User: The target is a hemerythrin-like domain-containing protein from Alphaproteobacteria.

Target sequence: MDNAGEFNPIEPIPHDLLREPLIWFFAEHYRHRDVCARLSDLSRSIVFDDVALRDVYVFLDRDLPLHVIDEEDDLFPLLRRRCEPDDQIEKVLGMLSAEHANDMMDATAVKALVARALAEQSGLASFAEARSTIEPFCQQQKRHIAMENAVVLPIARHRLNELDLISLGQRLAARRGLGDPFKDAP

Starting nanobody, numbered sequentially: EVQLVESGGGVVQPGGSLRLSCAASGFDIEDNAMYWYRQAAGIERELIAAIYFDVYVRYVDSVKGRFTISRDNSENTMYLQMNSLRAEDTGLYYCATQEDVDYGNEPDYWGQGTLVTVSS

Co-folded model of the target and the binder:
């Protein structure tokens, strides 16, 4: 059983969606926005919510780094290979890559606050620096995701061919220890 | 409260120029995607220009090279410089923004529009 009885309100994306990797990226971005909304709410509450704190911690510790790798190692190189100069993709990808590095550092500070809240059994609003640490992180994630959804993914839909998309889905699956999403189709 | 107010529309001869303004309040334009839409009589609104966080600017083919979108973050105002205007540019021009930028979603907030008439 993949779920050892723990309730997780941030549901993972169905693995079959890896056969549609650009839709999978949109779904992953929806999860990222949901986590940011939950973090923002938690940063304003003195109430200890163990489940919500653990869910956002797991996302920041596991899912966010994987998503960064998905883009840096798989999606962005494909775009560089397939895009034409008129797509203006290099400026956008360069900016997004620089943001990934900063986001991972900022995520470390947010994770530390969440871990402290869990250890002390306190709401995040109990810490003076919670909102000033979390709100800028969430705003930056929202801007980052907006660029990917509005610019990067539509260009990817236009430029990537069928073999590119199959390869992308296979690499996303392999990174997660899953089988090839295309080999077991009926 | 998010508000968008367009200005700068008017009547101009073909080949002329106009500069539209979109004054924003209730949010910072530098933190958002901003759009210009155009609506000609009897036609649905069409996106003609977009600016995303000062990084990416996009135009529809019919206005490329003639229109320039820009913004002044200190005045919280977006602009559309329209040059080499044609009769088919006549219409109501709207600025718009959205709270969550998703592929395929319509803007959440709209101005009332400013009328541009290009006539000989």
């Amino acid at each position: 059983m993949d779920n050892a009885g723990e309730f997780n309100p941030i549901e993972p994306i169905p693995h079959d969606l890896l056969r549609e990797p650009l839709i999978w990226f949109f779904a992953e971005h929806y999860r990222h926005r949901d986590v940011c909304a939950r973090l923002s709410d938690l940063s304003r509450s003195i109430v200890f919510d163990d489940v919500a704190l653990r869910d956002v911690y797991v996302f920041l510790d596991r899912d966010l780094p994987l998503h960064v790798i998905d883009e840096e190692d798989d999606l962005f190189p494909l775009l560089r290979r397939r895009c034409e100069p008129d797509d203006q993709i290099e400026k956008v990808l360069g900016m997004l890559s620089a943001e990934h590095a900063n986001d991972m550092m900022d995520a470390t500070a947010v994770k530390a606050l969440v871990a402290r809240a869990l250890a002390e059994q306190s709401g995040l609003a109990s810490f003076a620096e919670a909102r000033s640490t979390i709100e800028p992180f969430c705003q930056q994630q929202k801007r980052h995701i907006a660029m990917e959804n509005a610019v990067v993914l539509p260009i990817a839909r236009h430029r990537l061919n069928e073999l590119d998309l199959i390869s992308l889905g296979q690499r996303l699956a392999a990174r997660r220890g899953l089988g090839d999403p295309f080999k077991d189709a009926p | 409260e998010v508000q968008l107010v367009e200005s700068g529309g008017g009547v101009v001869q073909p080949g002329g120029s106009l500069r539209l303004s979109c004054a924003a309040s209730g949010f910072d334009i530098e933190d958002n995607a901003m759009y210009w839409y155009r609506q000609a009589a009897g036609i649905e609104r069409e996106l003609i220009a977009a600016i995303y966080f000062d990084v990416y600017v996009r135009y529809v083919d019919s206005v490329k090279g003639r229109f320039t979108i820009s913004r002044d973050n200190s005045e919280n105002t977006m602009y559309l410089q329209m040059n080499s205007l044609r009769a088919e540019d006549t219409g109501l021009y709207y600025c718009a923004t959205q709270e969550d930028v998703d592929y395929g979603n319509e803007p959440d907030y709209w101005g009332q529009g400013t009328l541009v008439t290009v006539s000989s």

Model: Every structure, gain, loss and tie described here is a computational estimate, not a measurement.

User: How does the binder swap p.Tyr56Phe compare with the start, our reference?

Model: It probably underperforms the reference. Tyr56 in CDR2 lies against target Gln88, Val92, Met147 and Val151. Phenylalanine lacks only the hydroxyl, but the mutant cannot be placed reliably on the target, so the cause is unclear.

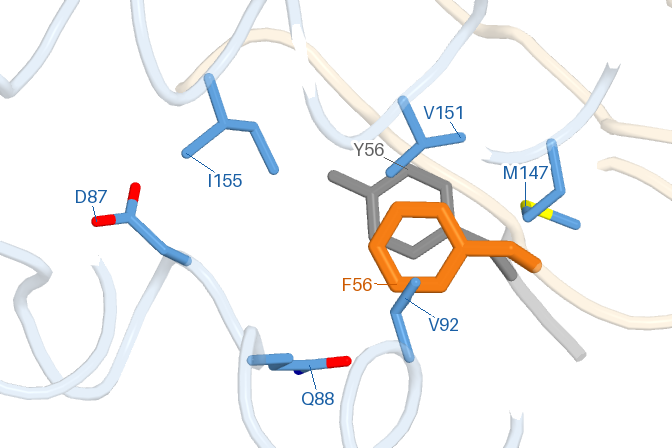
The p.Tyr56Phe swap, old side chain gray and new orange, with target residues including Gln88, Val92 and Met147 in blue. Only one of the repeated predictions is pictured each time, with dashes for its possible hydrogen bonds; the text goes by what most predictions agree on, which may be fewer bonds.

User: Does p.Tyr52Leu improve, impair or maintain predicted binding?

Model: It likely maintains it. Tyr52 in CDR2 covers target Met147, Ala150 and Val151, whereas leucine keeps only Ala150. A new backbone hydrogen bond from binder Val101 to target Asn149 may compensate. Ties leave the reference unchanged.

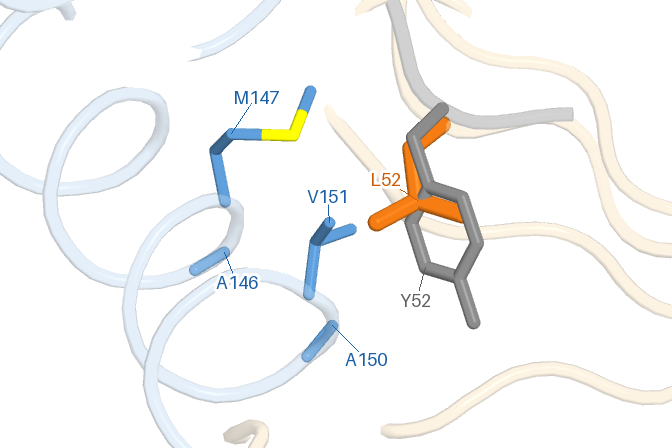
The p.Tyr52Leu swap beside target Met147, Ala150 and Val151.

User: True or false: p.Val57Ile weakens predicted binding.

Model: False; it is expected to bind about as well. Either side chain at this CDR2 position only grazes target Gln88. Elsewhere, binder Asp100 gains a salt bridge to target Arg33, while some packing against target Met147 and Ala150 disappears.

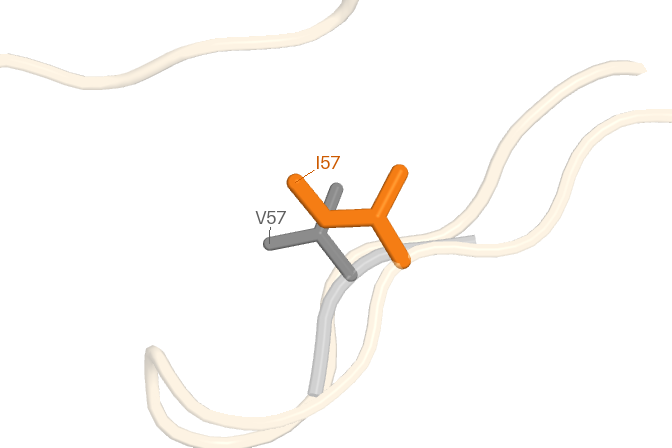
The p.Val57Ile swap, with no target residue close enough to draw.

User: How does p.Asp100Arg compare with the reference?

Model: It probably does worse. Asp100 in CDR3 sits just within reach of target Arg33 and Lys142. Arginine might be repelled by those positive charges, though there is no dependable model of its contacts.

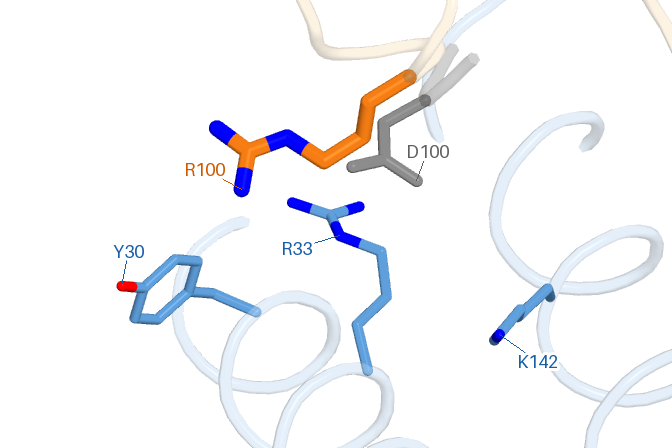
The p.Asp100Arg swap with target Tyr30, Arg33 and Lys142.

User: Estimate the effect of p.Asp102Gln.

Model: It is predicted to impair binding. Asp102 in CDR3 lightly touches target Arg33 and Asn149, and the mutant finds no convincing placement. Losing the negative charge may matter, either for attraction or for loop shape.

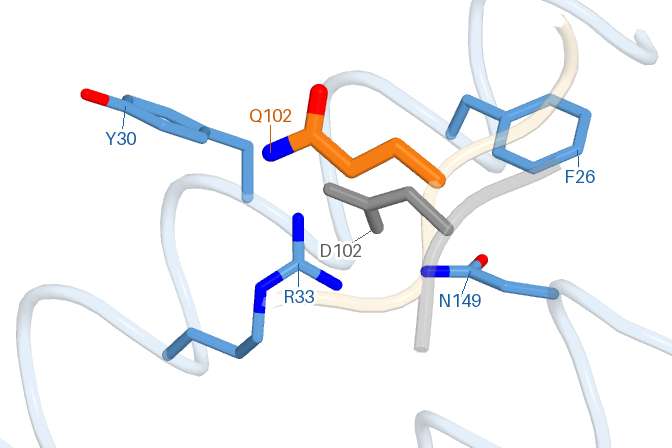
The p.Asp102Gln swap near target Phe26, Arg33 and Asn149.

User: True or false: p.Tyr56Thr lowers expected affinity.

Model: False; predicted binding holds. Of the ring's contacts, threonine retains only target Val92. New hydrogen bonds, from binder Arg58 to the target's Asp87 backbone and from the binder's Val101 backbone to target Asn149, may offset the loss.

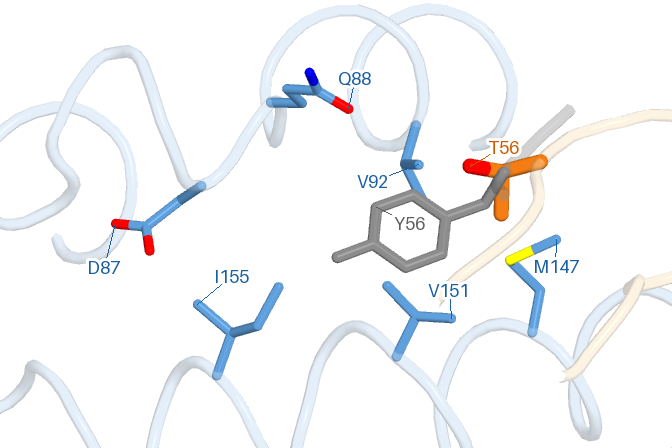
The p.Tyr56Thr swap with target Asp87, Gln88 and Val92.

User: Evaluate p.Tyr56Arg against the reference.

Model: It probably matches it. Arginine trades tyrosine's contacts for a hydrogen bond to the target's Asp87 backbone and packing against target Ile155. Its long stem and polar tip seem to make that an even exchange.

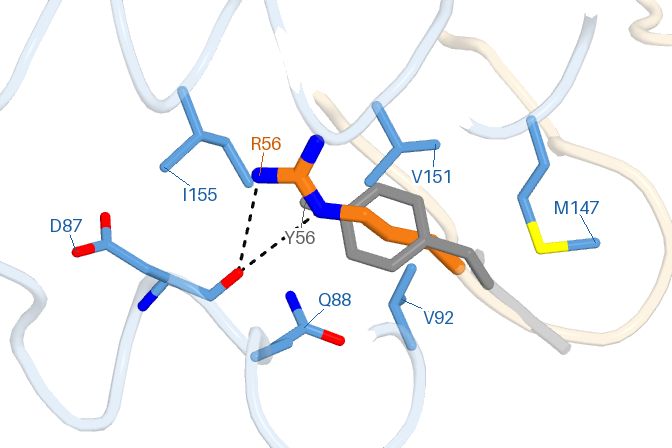
The p.Tyr56Arg swap with target Asp87, Val92 and Ile155.

User: Does p.Asp28Thr help, hurt or change little?

Model: It likely changes little. Neither residue at this CDR1 position makes lasting contact with the target, which may be why the charge is dispensable.

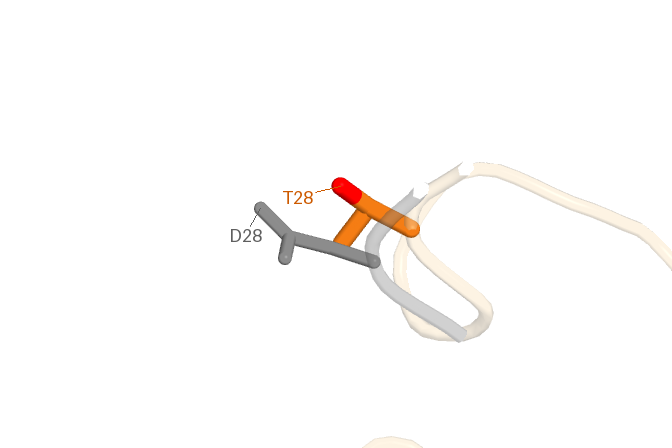
The p.Asp28Thr swap, with no target residue in drawing range.

User: True or false: with p.Val57Thr, modelled binding falls below the reference.

Model: False; it stays about level. Threonine is similar in shape to valine and brushes target Gln88 just as lightly. Binder Tyr103 loses contact with target Pro154 at no apparent cost.

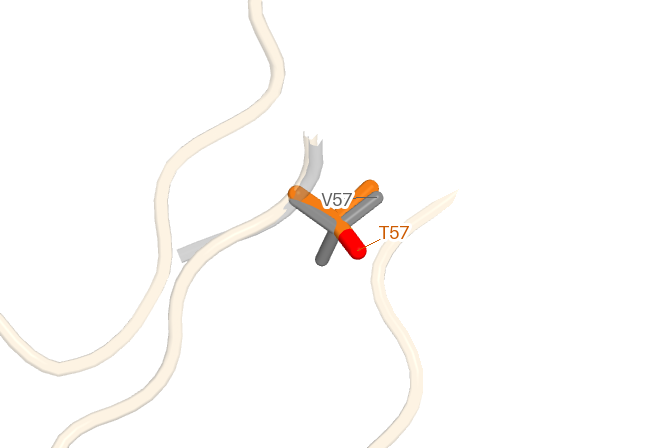
The p.Val57Thr swap, with no target residue near enough to show.

User: How does p.Asp100Phe fare?

Model: It probably ties with the reference. Where aspartate hardly reaches the target, the ring rests against target His29, Tyr30, Arg33 and Ile145, and binder Val101 gains its backbone bond to target Asn149. The added packing may only repay the loss of a favorable charge.

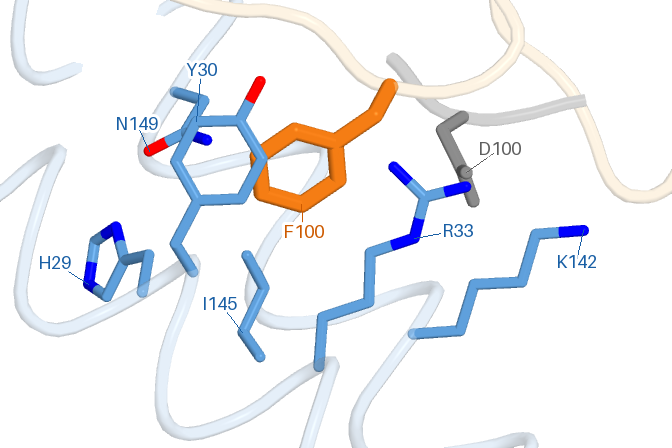
The p.Asp100Phe swap among target His29, Tyr30, Arg33 and Ile145.

User: Estimate what p.Asp54Trp does to binding.

Model: It is expected to impair it. Asp54 in CDR2 skims target Lys91, and the mutant's position on the target is uncertain. Tryptophan's bulk or the missing negative charge could be responsible.

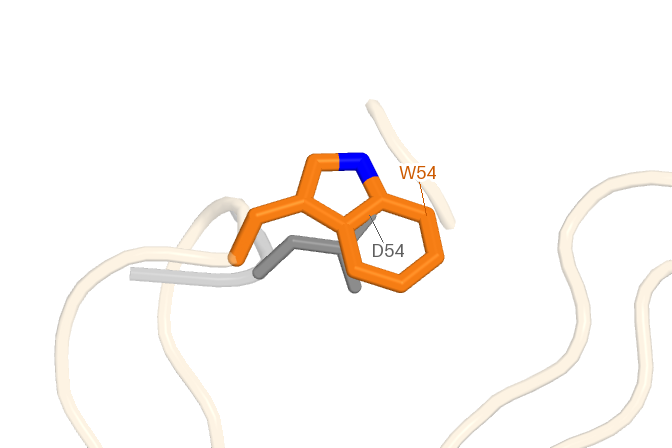
The p.Asp54Trp swap, with no target residue close enough to appear.

User: True or false: p.Val55Ile reduces predicted affinity.

Model: False; it is computed to bind about equally well. Val55 in CDR2 meets target Val92, Met95 and Met147. Isoleucine, also hydrophobic, keeps both methionines and exchanges Val92 for target Lys91, to which its backbone also hydrogen-bonds.

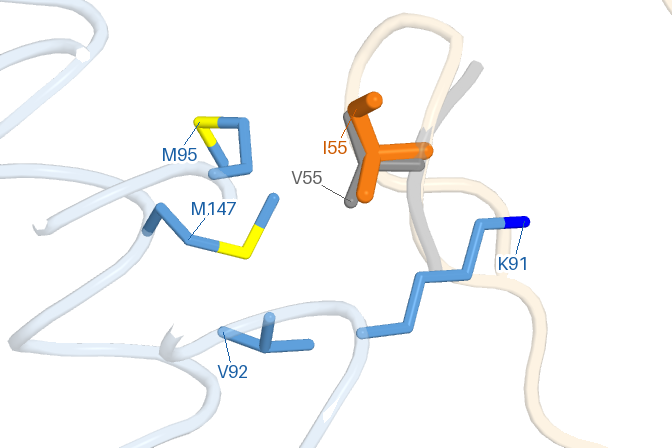
The p.Val55Ile swap beside target Lys91, Met95 and Met147.

User: Evaluate p.Asp100Tyr against the reference.

Model: It probably outperforms the reference, and takes its place. Aspartate's glancing contacts give way to packing against target Arg33 and Ile145 and a hydrogen bond to target Asn149. The binder's Val101 backbone also bonds to Asn149, while binder Tyr56 and Tyr103 release target Met147 and Pro154, respectively. Since phenylalanine only ties, the hydroxyl plausibly makes the difference.

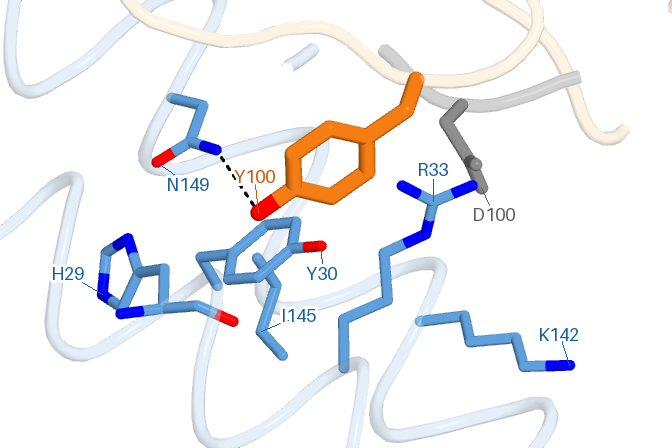
The p.Asp100Tyr swap among target Arg33, Ile145 and Asn149.

User: With Tyr100 in place, does p.Asp102Met improve, impair or maintain binding?

Model: It is predicted to impair it severely. Binder Asp102 only brushes target Phe26 and Asn149, and the mutant yields no trustworthy complex, so contacts do not explain the drop. With glutamine also unfavorable, aspartate's charge or influence on the loop seems important.

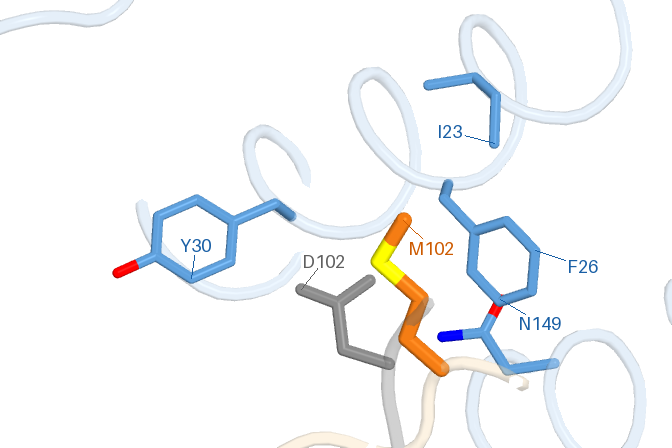
The p.Asp102Met swap near target Ile23, Phe26 and Asn149.

User: True or false: p.Ala33Ile weakens predicted binding.

Model: False; it is expected to bind better, and joins Tyr100 in the reference. Alanine at this CDR1 position has no consistent target contact, whereas isoleucine reaches target Ala146. The larger hydrophobic side chain probably fills a gap.

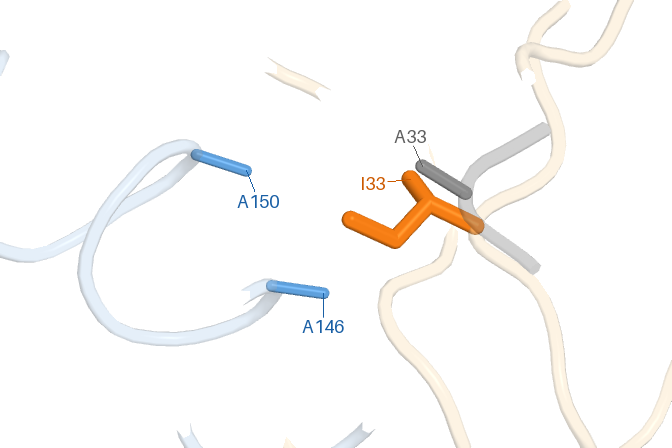
The p.Ala33Ile swap beside target Ala146 and Ala150.

User: How does p.Tyr56Leu compare with that reference?

Model: It probably outperforms it by a wide margin, and is kept. In that reference, Tyr56 hydrogen-bonds to the target's Asp87 backbone and leans on target Val92 and Val151. Leucine only grazes target Gln88, Val92 and Met147, but binder Arg58 takes over the Asp87 bond and binder Tyr100 picks up packing against target Ile145.

A smaller nonpolar residue may let the interface settle better. However, threonine also brings in the Arg58 bond without a gain, albeit in the starting design, so contacts do not fully explain the result.

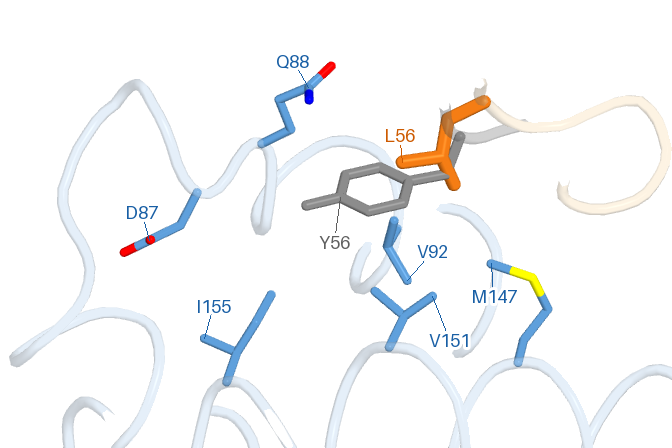
The p.Tyr56Leu swap with target Asp87, Gln88, Val92 and Met147.

User: Which design is best overall?

Model: The mutant combining p.Ala33Ile, p.Tyr56Leu and p.Asp100Tyr, which is predicted to bind far better than the start and has a confidently modelled interface.

Its sequence: EVQLVESGGGVVQPGGSLRLSCAASGFDIEDNIMYWYRQAAGIERELIAAIYFDVLVRYVDSVKGRFTISRDNSENTMYLQMNSLRAEDTGLYYCATQEYVDYGNEPDYWGQGTLVTVSS

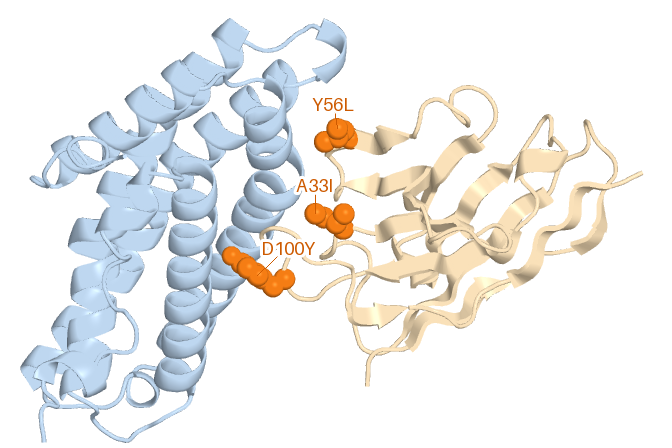
The whole final complex, target pale blue and binder pale orange, with side chains that differ from the start as orange spheres.

User: What does this target want from a binder?

Model: The predictions favor hydrophobic cover for the target's helical surface around Met95, Ala146, Met147, Ala150 and Val151, supplied by binder Ile33, Tyr52, Phe53, Val55 and Val101. At binder position 100 they favor a ring that can also hydrogen-bond: tyrosine lies against target Tyr30, Arg33 and Ile145 and bonds to target Asn149 and the backbone of His29 and Tyr30. Leucine is the best residue tried at binder position 56, with nearby Arg58 holding the target's Asp87 backbone. Binder Glu99 adds a salt bridge to target Arg33, and binder Tyr103 covers target Ile23, Phe26 and Arg157.

The swaps tried at binder positions 28, 52, 55 and 57 make little difference. The predictions disfavor phenylalanine at 56, arginine at 100 and tryptophan at 54, and they favor keeping Asp102, however slight its contacts appear.